# Tuning a nanobody against a Streptomyces STAS domain protein

The target is a STAS domain-containing protein from Streptomyces. Its site combines an N-terminal strand with a neighboring helical surface bearing aromatic, acidic and small side chains.

Target sequence: MLLSHLFDGGVLIVRLHEGLDVGTRGAAVWEFEALLGSYRPRTVVMELPPAAGAAVVSTVLRAERLCRAAGASLALVARHLSEAQGALRSHGLEVHATASQAIQSVESARSDADRDAAAA

The binder is a 118-residue nanobody, whose framework supports three binding loops, CDR1, CDR2 and CDR3.

Starting sequence: EVQLVESGGGLVQPGGSLTLSCAASGFTFRIAIMAWYRQAPGKKRELVAGVSRDGRKVYMDSVKGRFTISRDNAKNSVYLQMNSLRAEDTAVYYCAARLLAPYSTYYWGQGTLVTVSS

Structure prediction before any mutation:
Amino acid sequence: MLLSHLFDGGVLIVRLHEGLDVGTRGAAVWEFEALLGSYRPRTVVMELPPAAGAAVVSTVLRAERLCRAAGASLALVARHLSEAQGALRSHGLEVHATASQAIQSVESARSDADRDAAAA
Amino acid sequence: EVQLVESGGGLVQPGGSLTLSCAASGFTFRIAIMAWYRQAPGKKRELVAGVSRDGRKVYMDSVKGRFTISRDNAKNSVYLQMNSLRAEDTAVYYCAARLLAPYSTYYWGQGTLVTVSS
């Protein structure tokens, strides 16, 4: 399988597996979109595989667009150094070392946005 | 007690057609993601086609335009129509279900053999 997931408390955690390459990324994006539609999460945490390359980068960028369209926040986790981290950061995406850090970053940003919206 | 039972495999000549069926039981079918996988000797099991609860479909590139996945929620069944069969389509075909639970759970059928040969 190309990805696995856990859903709890409005947070969808998706782990991308090492089998993700140029030939399989379309199926991975399709599966991710199905999970978004089924769970409608507030927050998505996406964990990159250890040896993430260009196929992973393109998958994450498509996932980010899908999250924006669905009103979900996306946070990224990478436990290992890879070229994917630099490429993703160059597209303005933060990559965290742990899921806890990723969730905290997104929840803090969402809380700030909620306060701003309420200030009318 | 989840059961996935494939049928419809067999021997067919190149250019021929087969319809695979998968009867499902032991779970809420209409909300599961259903798929067909295949495994040829010496190769990894690969996704052939998938269909989401919403009816969205995906196909591997080599079967697009030749294979069609469909589901019938009233009959708890998923189908794979295979047209214009080629020798490289020879494999054991597996029905698969992803259940929507707190975490990923996948179930597999026993497989049905498709042989494309002159």
């Amino acid at each position: 399988m190309l990805l696995s997931h856990l859903f709890d408390g409005g947070v969808l955690i998706v782990r991308l597996h090492e089998g993700l390459d140029v030939g399989t990324r379309g199926a991975a994006v399709w599966e991710f979109e199905a999970l978004l539609g089924s769970y409608r999460p507030r927050t998505v945490v996406m964990e990159l595989p250890p040896a993430a390359g260009a196929a992973v980068v393109s998958t994450v960028l498509r996932a980010e667009r899908l999250c924006r369209a669905a009103g979900a926040s996306l946070a990224l986790v990478a436990r290992h150094l890879s070229e994917a981290q630099g490429a993703l950061r160059s597209h303005g995406l933060e990559v965290h070392a742990t899921a806890s850090q990723a969730i905290q970053s997104v929840e803090s940003a969402r809380s700030d946005a909620d306060r701003d919206a309420a200030a009318a | 007690e989840v059961q996935l039972v494939e049928s419809g495999g067999g021997l067919v000549q190149p250019g021929g057609s087969l319809t695979l069926s998968c009867a499902a039981s032991g779970f809420t079918f209409r909300i599961a993601i259903m798929a067909w996988y295949r495994q040829a000797p010496g190769k990894k099991r690969e996704l052939v086609a998938g269909v989401s609860r919403d009816g969205r479909k995906v196909y591997m590139d080599s079967v697009k335009g030749r294979f069609t996945i469909s589901r019938d929620n009233a009959k708890n069944s998923v189908y794979l129509q295979m047209n214009s069969l080629r020798a490289e389509d020879t494999a054991v075909y597996y029905c698969a279900a992803r259940l929507l639970a707190p975490y990923s759970t996948y179930y597999w059928g026993q497989g049905t053999l498709v042989t494309v040969s002159s």

Residues are numbered sequentially along each chain, without an antibody numbering scheme. All structures and binding outcomes here are computed, not measured. Each design adds mutations to the parent sequence, meaning the best one so far.

## CDR2 at the helix, CDR3 along the strand

The first design changes the binder's glycine 50 to phenylalanine, valine 58 to tryptophan and serine 104 to leucine. Gly50 grazes target Trp30 and Val58 rests against it, while Ser104 contacts target Ser4 and hydrogen-bonds with His5. The trio renders the binder less potent in the prediction. No reliable pose emerges, but the added bulk may crowd the interface, and leucine lacks serine's hydroxyl.

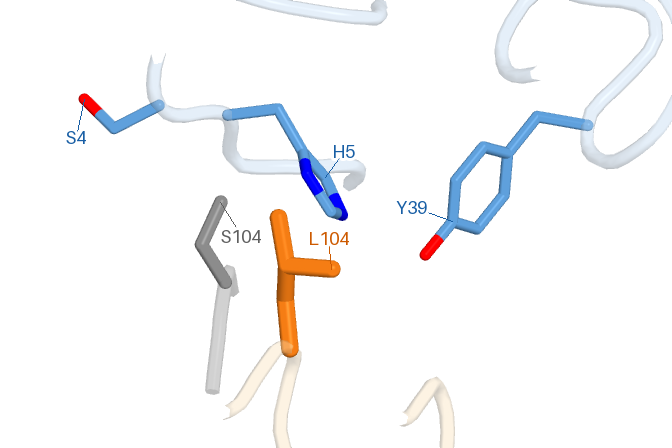
Serine 104 to leucine, overlaid on the parent's pose, with the old side chain gray, the new one orange and target Ser4, His5 and Tyr39 blue. In every panel, a dashed line is a polar contact in that particular model; some don't hold up in repeat predictions, and the text doesn't count them.

Next comes tyrosine 106 to histidine, replacing a CDR3 ring that lies against target Met1. The binder ends up with weaker predicted binding. Its new contacts are uncertain, though the smaller, more polar histidine plausibly covers the methionine less well.

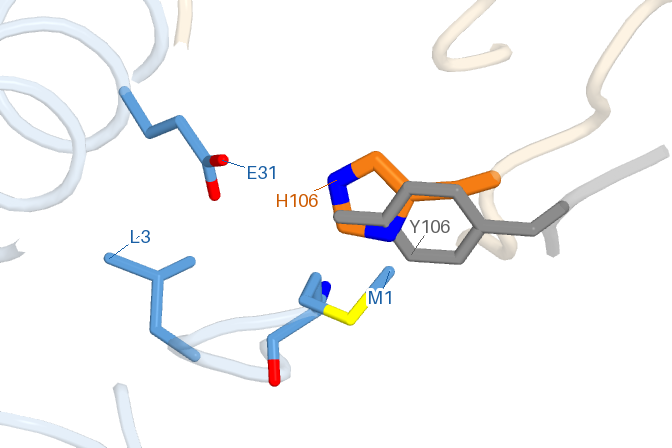
Tyrosine 106 to histidine, beside target Met1, Leu3 and Glu31.

In CDR2, arginine 56 to lysine alters a residue that both leans on target Glu33 and forms a salt bridge with it. Computed binding is about level with the parent sequence, so arginine stays. Lysine gives up the packing but keeps the salt bridge, suggesting that either positive side chain can serve here.

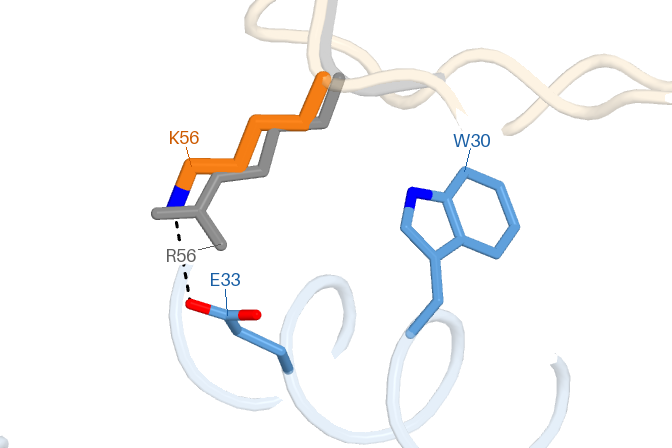
Arginine 56 to lysine, with target Trp30 and Glu33.

Another design pairs arginine 56 to histidine with leucine 100 to glutamine, changing the partner of target Glu33 and a CDR3 contact with target Tyr39. The prediction flags the pair as probably looser than the parent sequence. The pose is unresolved. Histidine, being mostly uncharged, may forfeit the salt bridge, and glutamine offers Tyr39 a less hydrophobic surface.

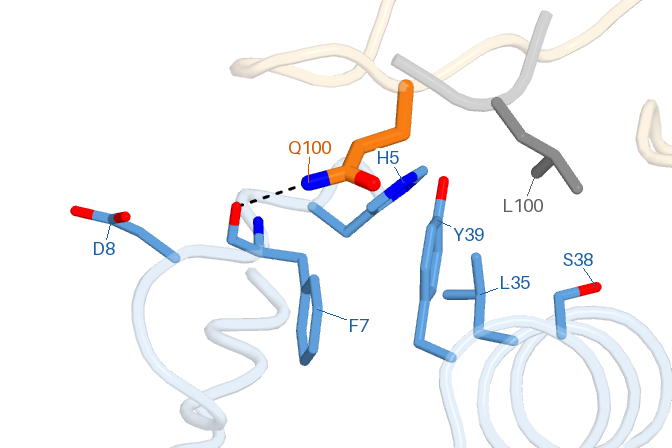
Leucine 100 to glutamine, among target residues including Phe7, Leu35 and Tyr39.

Now take arginine 53 to glutamate, arginine 56 to leucine and serine 104 to aspartate. The old residues respectively brush target Ser38, pair with Glu33 and hydrogen-bond with His5. These mutations are predicted to make the binder less potent. With no dependable structure, charge is a reasonable suspect: the binder loses two positive groups and gains two negative ones opposite a helix carrying glutamates.

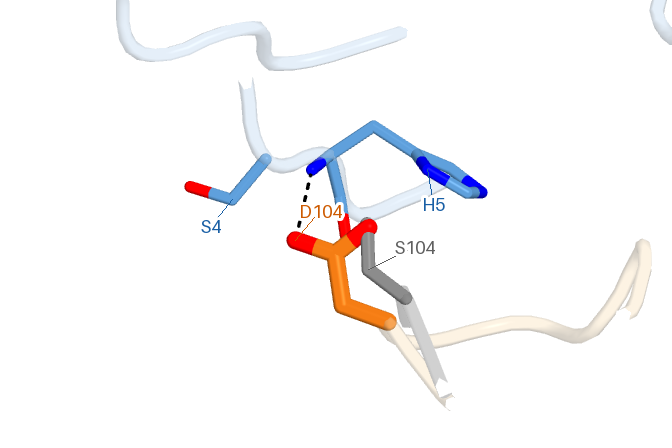
Serine 104 to aspartate, next to target Ser4 and His5.

The following design combines glycine 50 to tyrosine, arginine 98 to asparagine and leucine 100 to phenylalanine. Gly50 lies near target Trp30, and Leu100 against Tyr39. Arg98 spans the target's strand and helix, hydrogen-bonding to His5 and the Leu3 backbone while forming a salt bridge with Glu31. Modelled binding comes out worse, with no clear placement. Asparagine is probably too short for that span, although either new ring could also interfere.

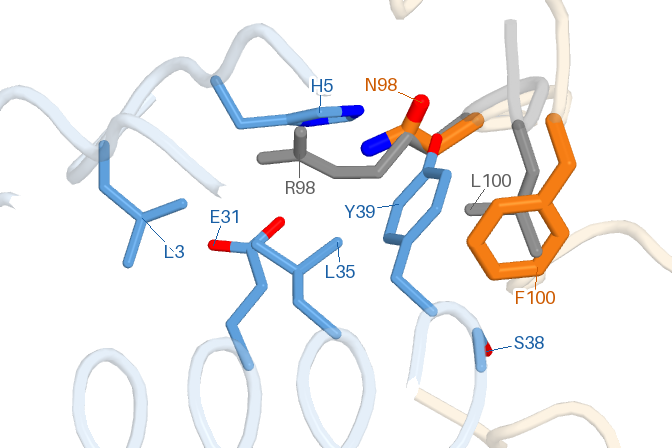
Arginine 98 to asparagine and leucine 100 to phenylalanine, overlaid on the parent's pose near target Leu3, His5, Glu31 and Tyr39.

Serine 52 to leucine comes with proline 102 to tryptophan. Ser52 skims target Trp30 and Ala34, and Pro102 shares a main-chain hydrogen bond with target Phe7. Predicted binding is down from the parent sequence. The geometry is uncertain, but leucine may not fit beside the helix, and removing proline's constraint could loosen CDR3.

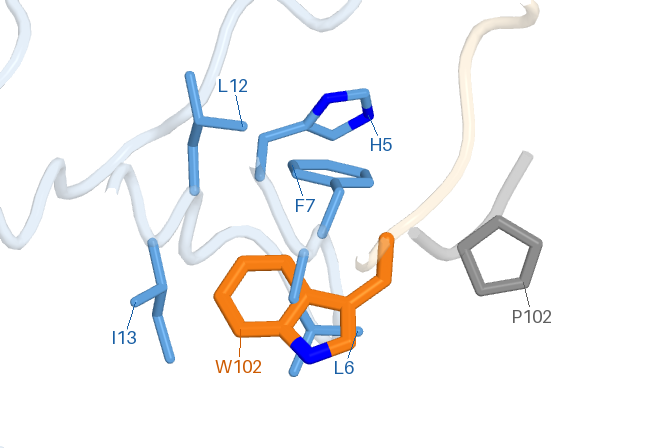
Proline 102 to tryptophan, overlaid on the parent's pose by target His5, Leu6 and Phe7.

Valine 58 to alanine and serine 104 to tyrosine shrink a side chain on target Trp30 and enlarge one bonded to target His5. This design is computed to be probably looser, and it has no trustworthy pose. Alanine may leave the tryptophan less covered, while tyrosine may push CDR3 off the strand.

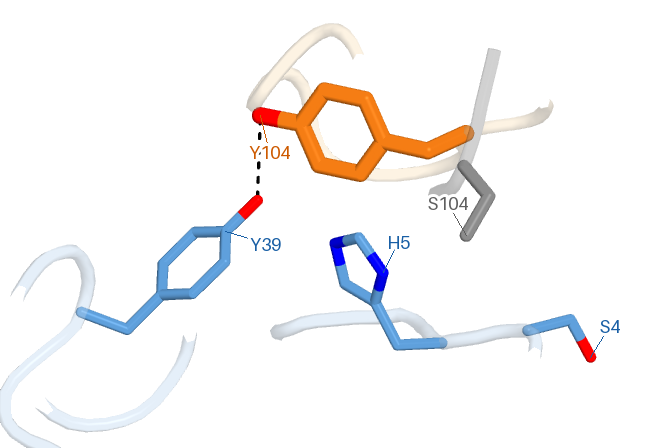
Serine 104 to tyrosine, with target Ser4, His5 and Tyr39.

Glycine 50 to asparagine adds a polar group at the edge of target Trp30, while serine 104 to alanine removes the hydroxyl beside target His5. Together they leave the binder with lower expected potency. Contacts cannot be assigned. Alanine adds no bulk, so lost hydrogen bonding at 104 or crowding at 50 is the likelier cause.

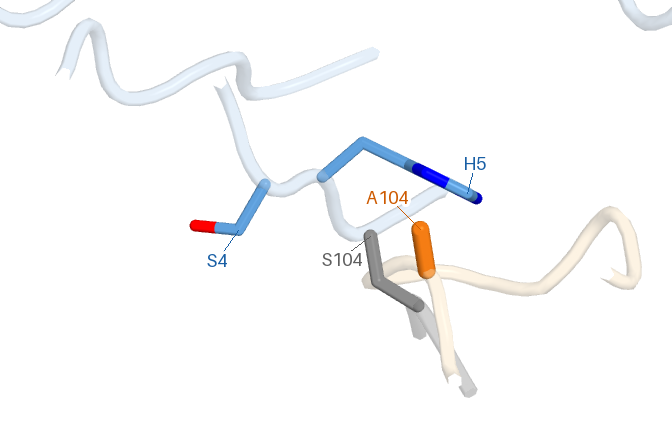
Serine 104 to alanine, overlaid on the parent's pose at target Ser4 and His5.

## The helical face from Gly26 to Ser38

Valine 51 to threonine and arginine 53 to glutamine alter CDR2 residues that only just reach target Trp30 and Ser38, respectively. The binder ends up binding better in the prediction, and this design becomes the parent sequence. Gln53 hydrogen-bonds to target Ser38 and the Ala34 backbone, and binder Arg98 gains packing against target His5. Thr51 remains peripheral, so the glutamine amide is the more evident explanation, though neither mutation is tested alone.

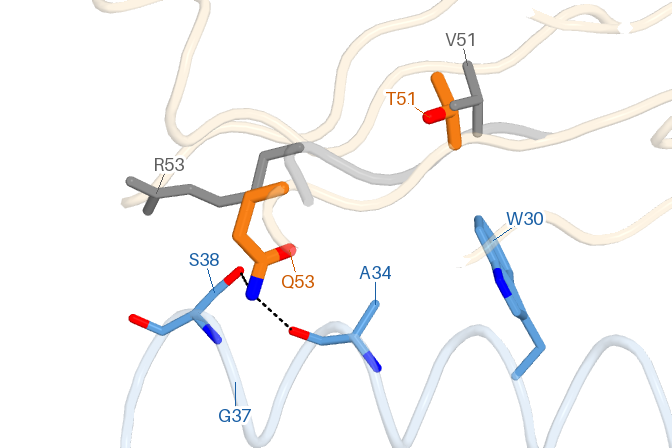
Arginine 53 to glutamine and valine 51 to threonine, facing target Trp30, Ala34, Gly37 and Ser38.

On this background come isoleucine 31 to glutamate, glutamine 53 to lysine and valine 58 to phenylalanine. The binder's Ile31 has no lasting contact, Gln53 bonds to the helix, and Val58 now meets target Ala27 and Trp30. Predicted binding is flat, and the parent sequence stands. Binder Glu31 finds no steady partner and Lys53 loses the hydrogen bonds, but Phe58 extends to target Gly26, and framework Leu47 settles against target Ala27 and Trp30. Gains and losses may cancel.

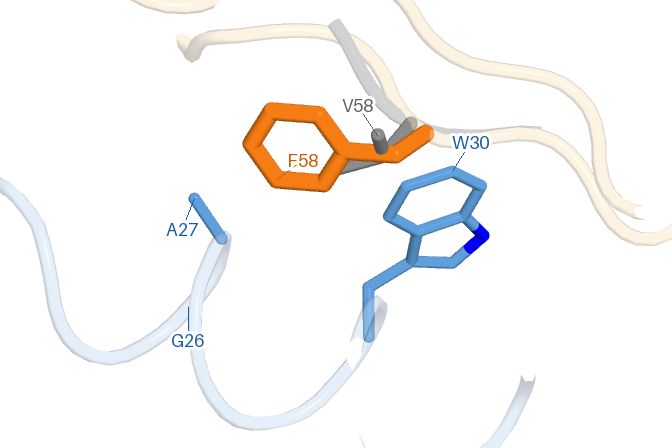
Valine 58 to phenylalanine, over target Gly26, Ala27 and Trp30.

The next design isolates valine 58 to phenylalanine, at the same contact with target Ala27 and Trp30. Its computed binding is probably indistinguishable from that of the parent sequence, so it is not kept. The ring again adds target Gly26, and binder Leu47 meets Trp30. A broader contact need not improve predicted affinity.

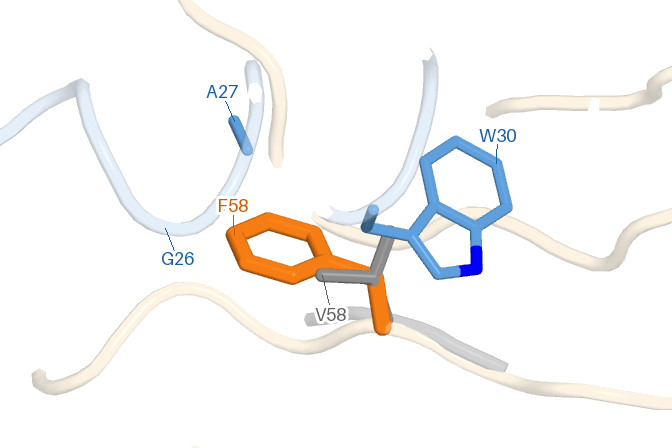
Valine 58 to phenylalanine, with target Gly26, Ala27 and Trp30.

Serine 52 to glycine removes a small side chain that, in this parent sequence, sits against target Trp30. The mutation renders the binder far less potent in the prediction, leaving no credible pose. Besides giving up that contact, glycine may make CDR2 too flexible to position its neighbors.

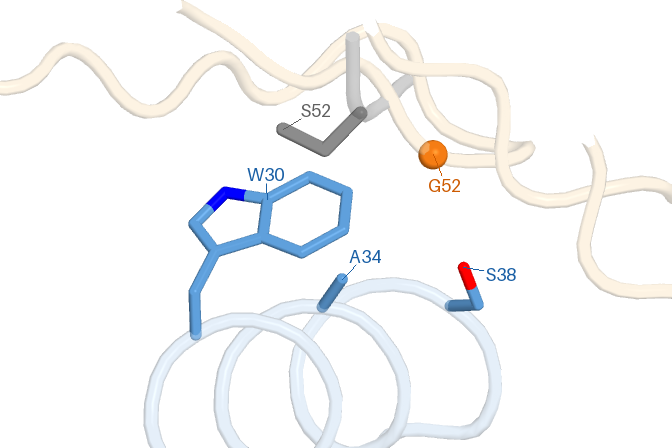
Serine 52 to glycine, near target Trp30, Ala34 and Ser38.

Consider arginine 30 to serine, valine 58 to glycine and arginine 98 to leucine. Binder Arg30 has no stable partner, Val58 covers target Ala27 and Trp30, and Arg98 links target Leu3, His5 and Glu31. Modelled binding ends up much worse. The arrangement is unclear, but glycine offers no side chain for packing and leucine cannot reproduce arginine's polar bonds, so either loss may contribute.

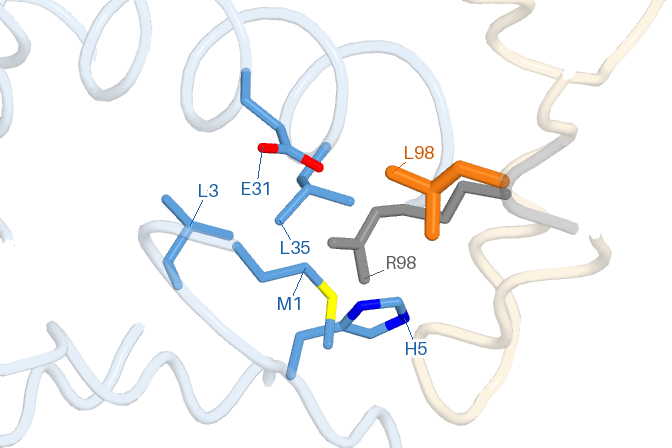
Arginine 98 to leucine, overlaid on the parent's pose among target Leu3, His5, Glu31 and Leu35.

Glycine 50 to phenylalanine and serine 52 to tyrosine introduce rings where the binder respectively grazes and presses against target Trp30. Predicted binding falls steeply from the parent sequence. No convincing complex forms, perhaps because the target's tryptophan already occupies the space these rings need.

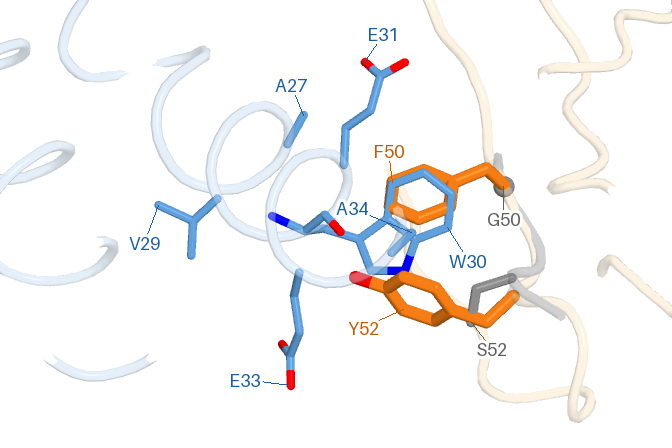
Serine 52 to tyrosine and glycine 50 to phenylalanine, overlaid on the parent's pose around target Ala27, Trp30 and Ala34.

## Around the target's Glu31, Glu33 and Ser38

Arginine 56 to lysine returns, now alongside Thr51 and Gln53. Here Arg56 lies against target Trp30 and Glu33, forming a salt bridge with the latter. The prediction flags this design as probably tighter, and it becomes the parent sequence. Lys56 retains the Glu33 contacts, and its backbone hydrogen-bonds to Trp30. Binder Tyr37 also gains contact with target Met1, and Arg98 with target Glu31 and Leu35. Since the same mutation is neutral in the starting sequence, its benefit seems to depend on the neighboring CDR2 changes.

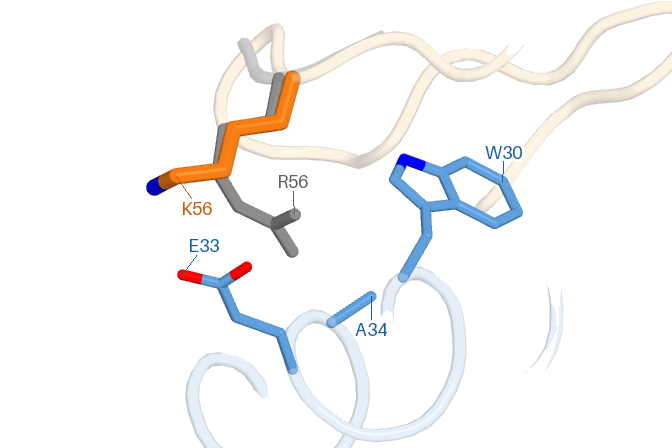
Arginine 56 to lysine, beside target Trp30, Glu33 and Ala34.

Glutamine 53 to lysine, by itself, replaces the amide bonded to target Ser38 and the Ala34 backbone. It is predicted to make the binder far less potent, and no pose is well supported. Losing those hydrogen bonds is a plausible cause. Yet the earlier design containing Lys53 holds level, with different residues at binder positions 31, 56 and 58, so the cost appears to depend on context.

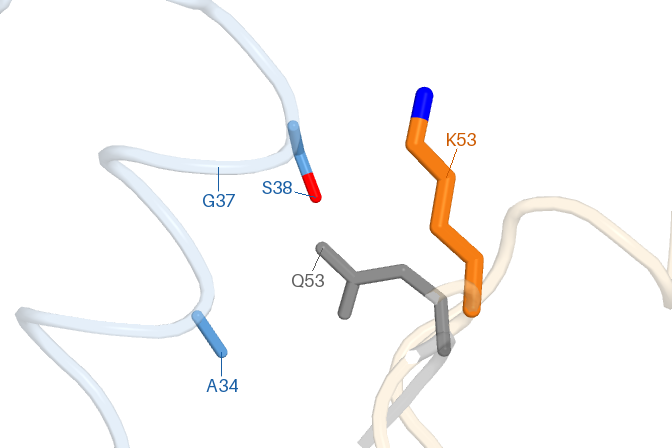
Glutamine 53 to lysine, with target Ala34, Gly37 and Ser38.

Valine 58 to phenylalanine now joins arginine 98 to tyrosine and leucine 99 to glycine. Val58 touches target Trp30, Arg98 ties Leu3 and His5 to Glu31 and Leu35, and Leu99 scarcely reaches Tyr39. The binder ends up with far better predicted binding, and all three mutations are kept.

Phe58 covers target Gly26, Ala27 and Trp30. Tyr98 gives up arginine's polar bonds but lies against target Glu31 and Leu35, and the Gly99 backbone hydrogen-bonds to Ser38. Nearby, binder Ile33 gains target Leu35, Leu47 gains Trp30, and Ser52 shifts from Trp30 to Ala34, while Lys56 and Leu100 lose their packing against Glu33 and Tyr39. Glycine may let CDR3 settle closer while the rings cover the helix, but no single mutation can take the credit.

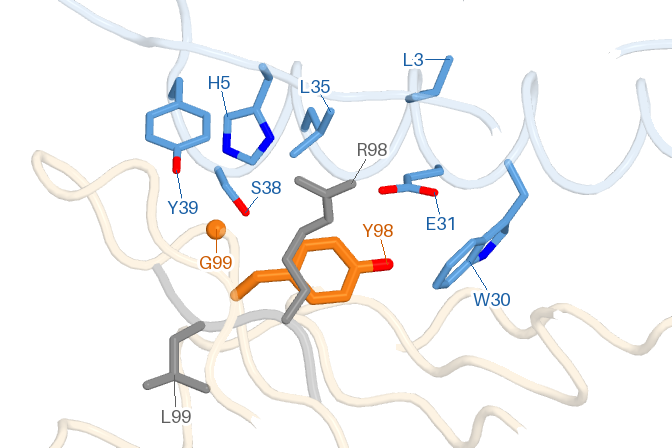
Arginine 98 to tyrosine and leucine 99 to glycine, among target His5, Glu31, Leu35, Ser38 and Tyr39.

## The whole interface

This last design is the best overall, with a confidently modelled interface and far better predicted binding than the start. It carries Thr51, Gln53, Lys56, Phe58, Tyr98 and Gly99.

Final sequence: EVQLVESGGGLVQPGGSLTLSCAASGFTFRIAIMAWYRQAPGKKRELVAGTSQDGKKFYMDSVKGRFTISRDNAKNSVYLQMNSLRAEDTAVYYCAAYGLAPYSTYYWGQGTLVTVSS

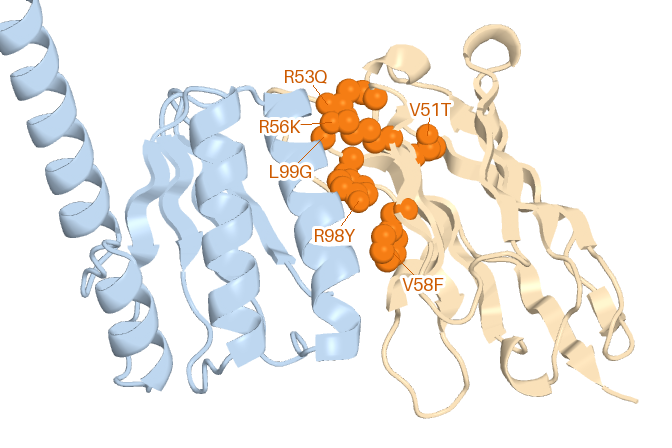
The final complex, with the target pale blue, the binder pale orange and side chains that differ from the start as orange spheres.

The predictions favor a binder that covers the target's helix with nonpolar surface and secures it with polar bonds. Binder Ile33, Leu47 and Phe58 surround target Trp30, while Tyr98 covers target Glu31 and Leu35. The rings at 58 and 98 are favored as a set with glycine at 99, since Phe58 alone is neutral in an earlier parent sequence. Position 56 suits a positive charge facing target Glu33, preferably lysine once Thr51 and Gln53 are present. Position 53 suits a neutral amide, which in the final complex bonds to target Ser38 and the Gly37 backbone.

Along the strand, the predictions favor a small, polar serine at 104, against target His5, Leu6 and Phe7. The binder's aromatic Tyr37, Tyr106 and Trp108 gather around target Met1, with Tyr106 also hydrogen-bonding to target Glu31.

Single mutations argue against glycine at binder position 52, histidine at 106 and, in at least one background, lysine at 53. Enlarging 50 or 52, shrinking 58, removing the charge at 56, and replacing Leu100, Pro102 or Ser104 also accompany weaker predicted binding, though only in combinations that leave the individual causes open.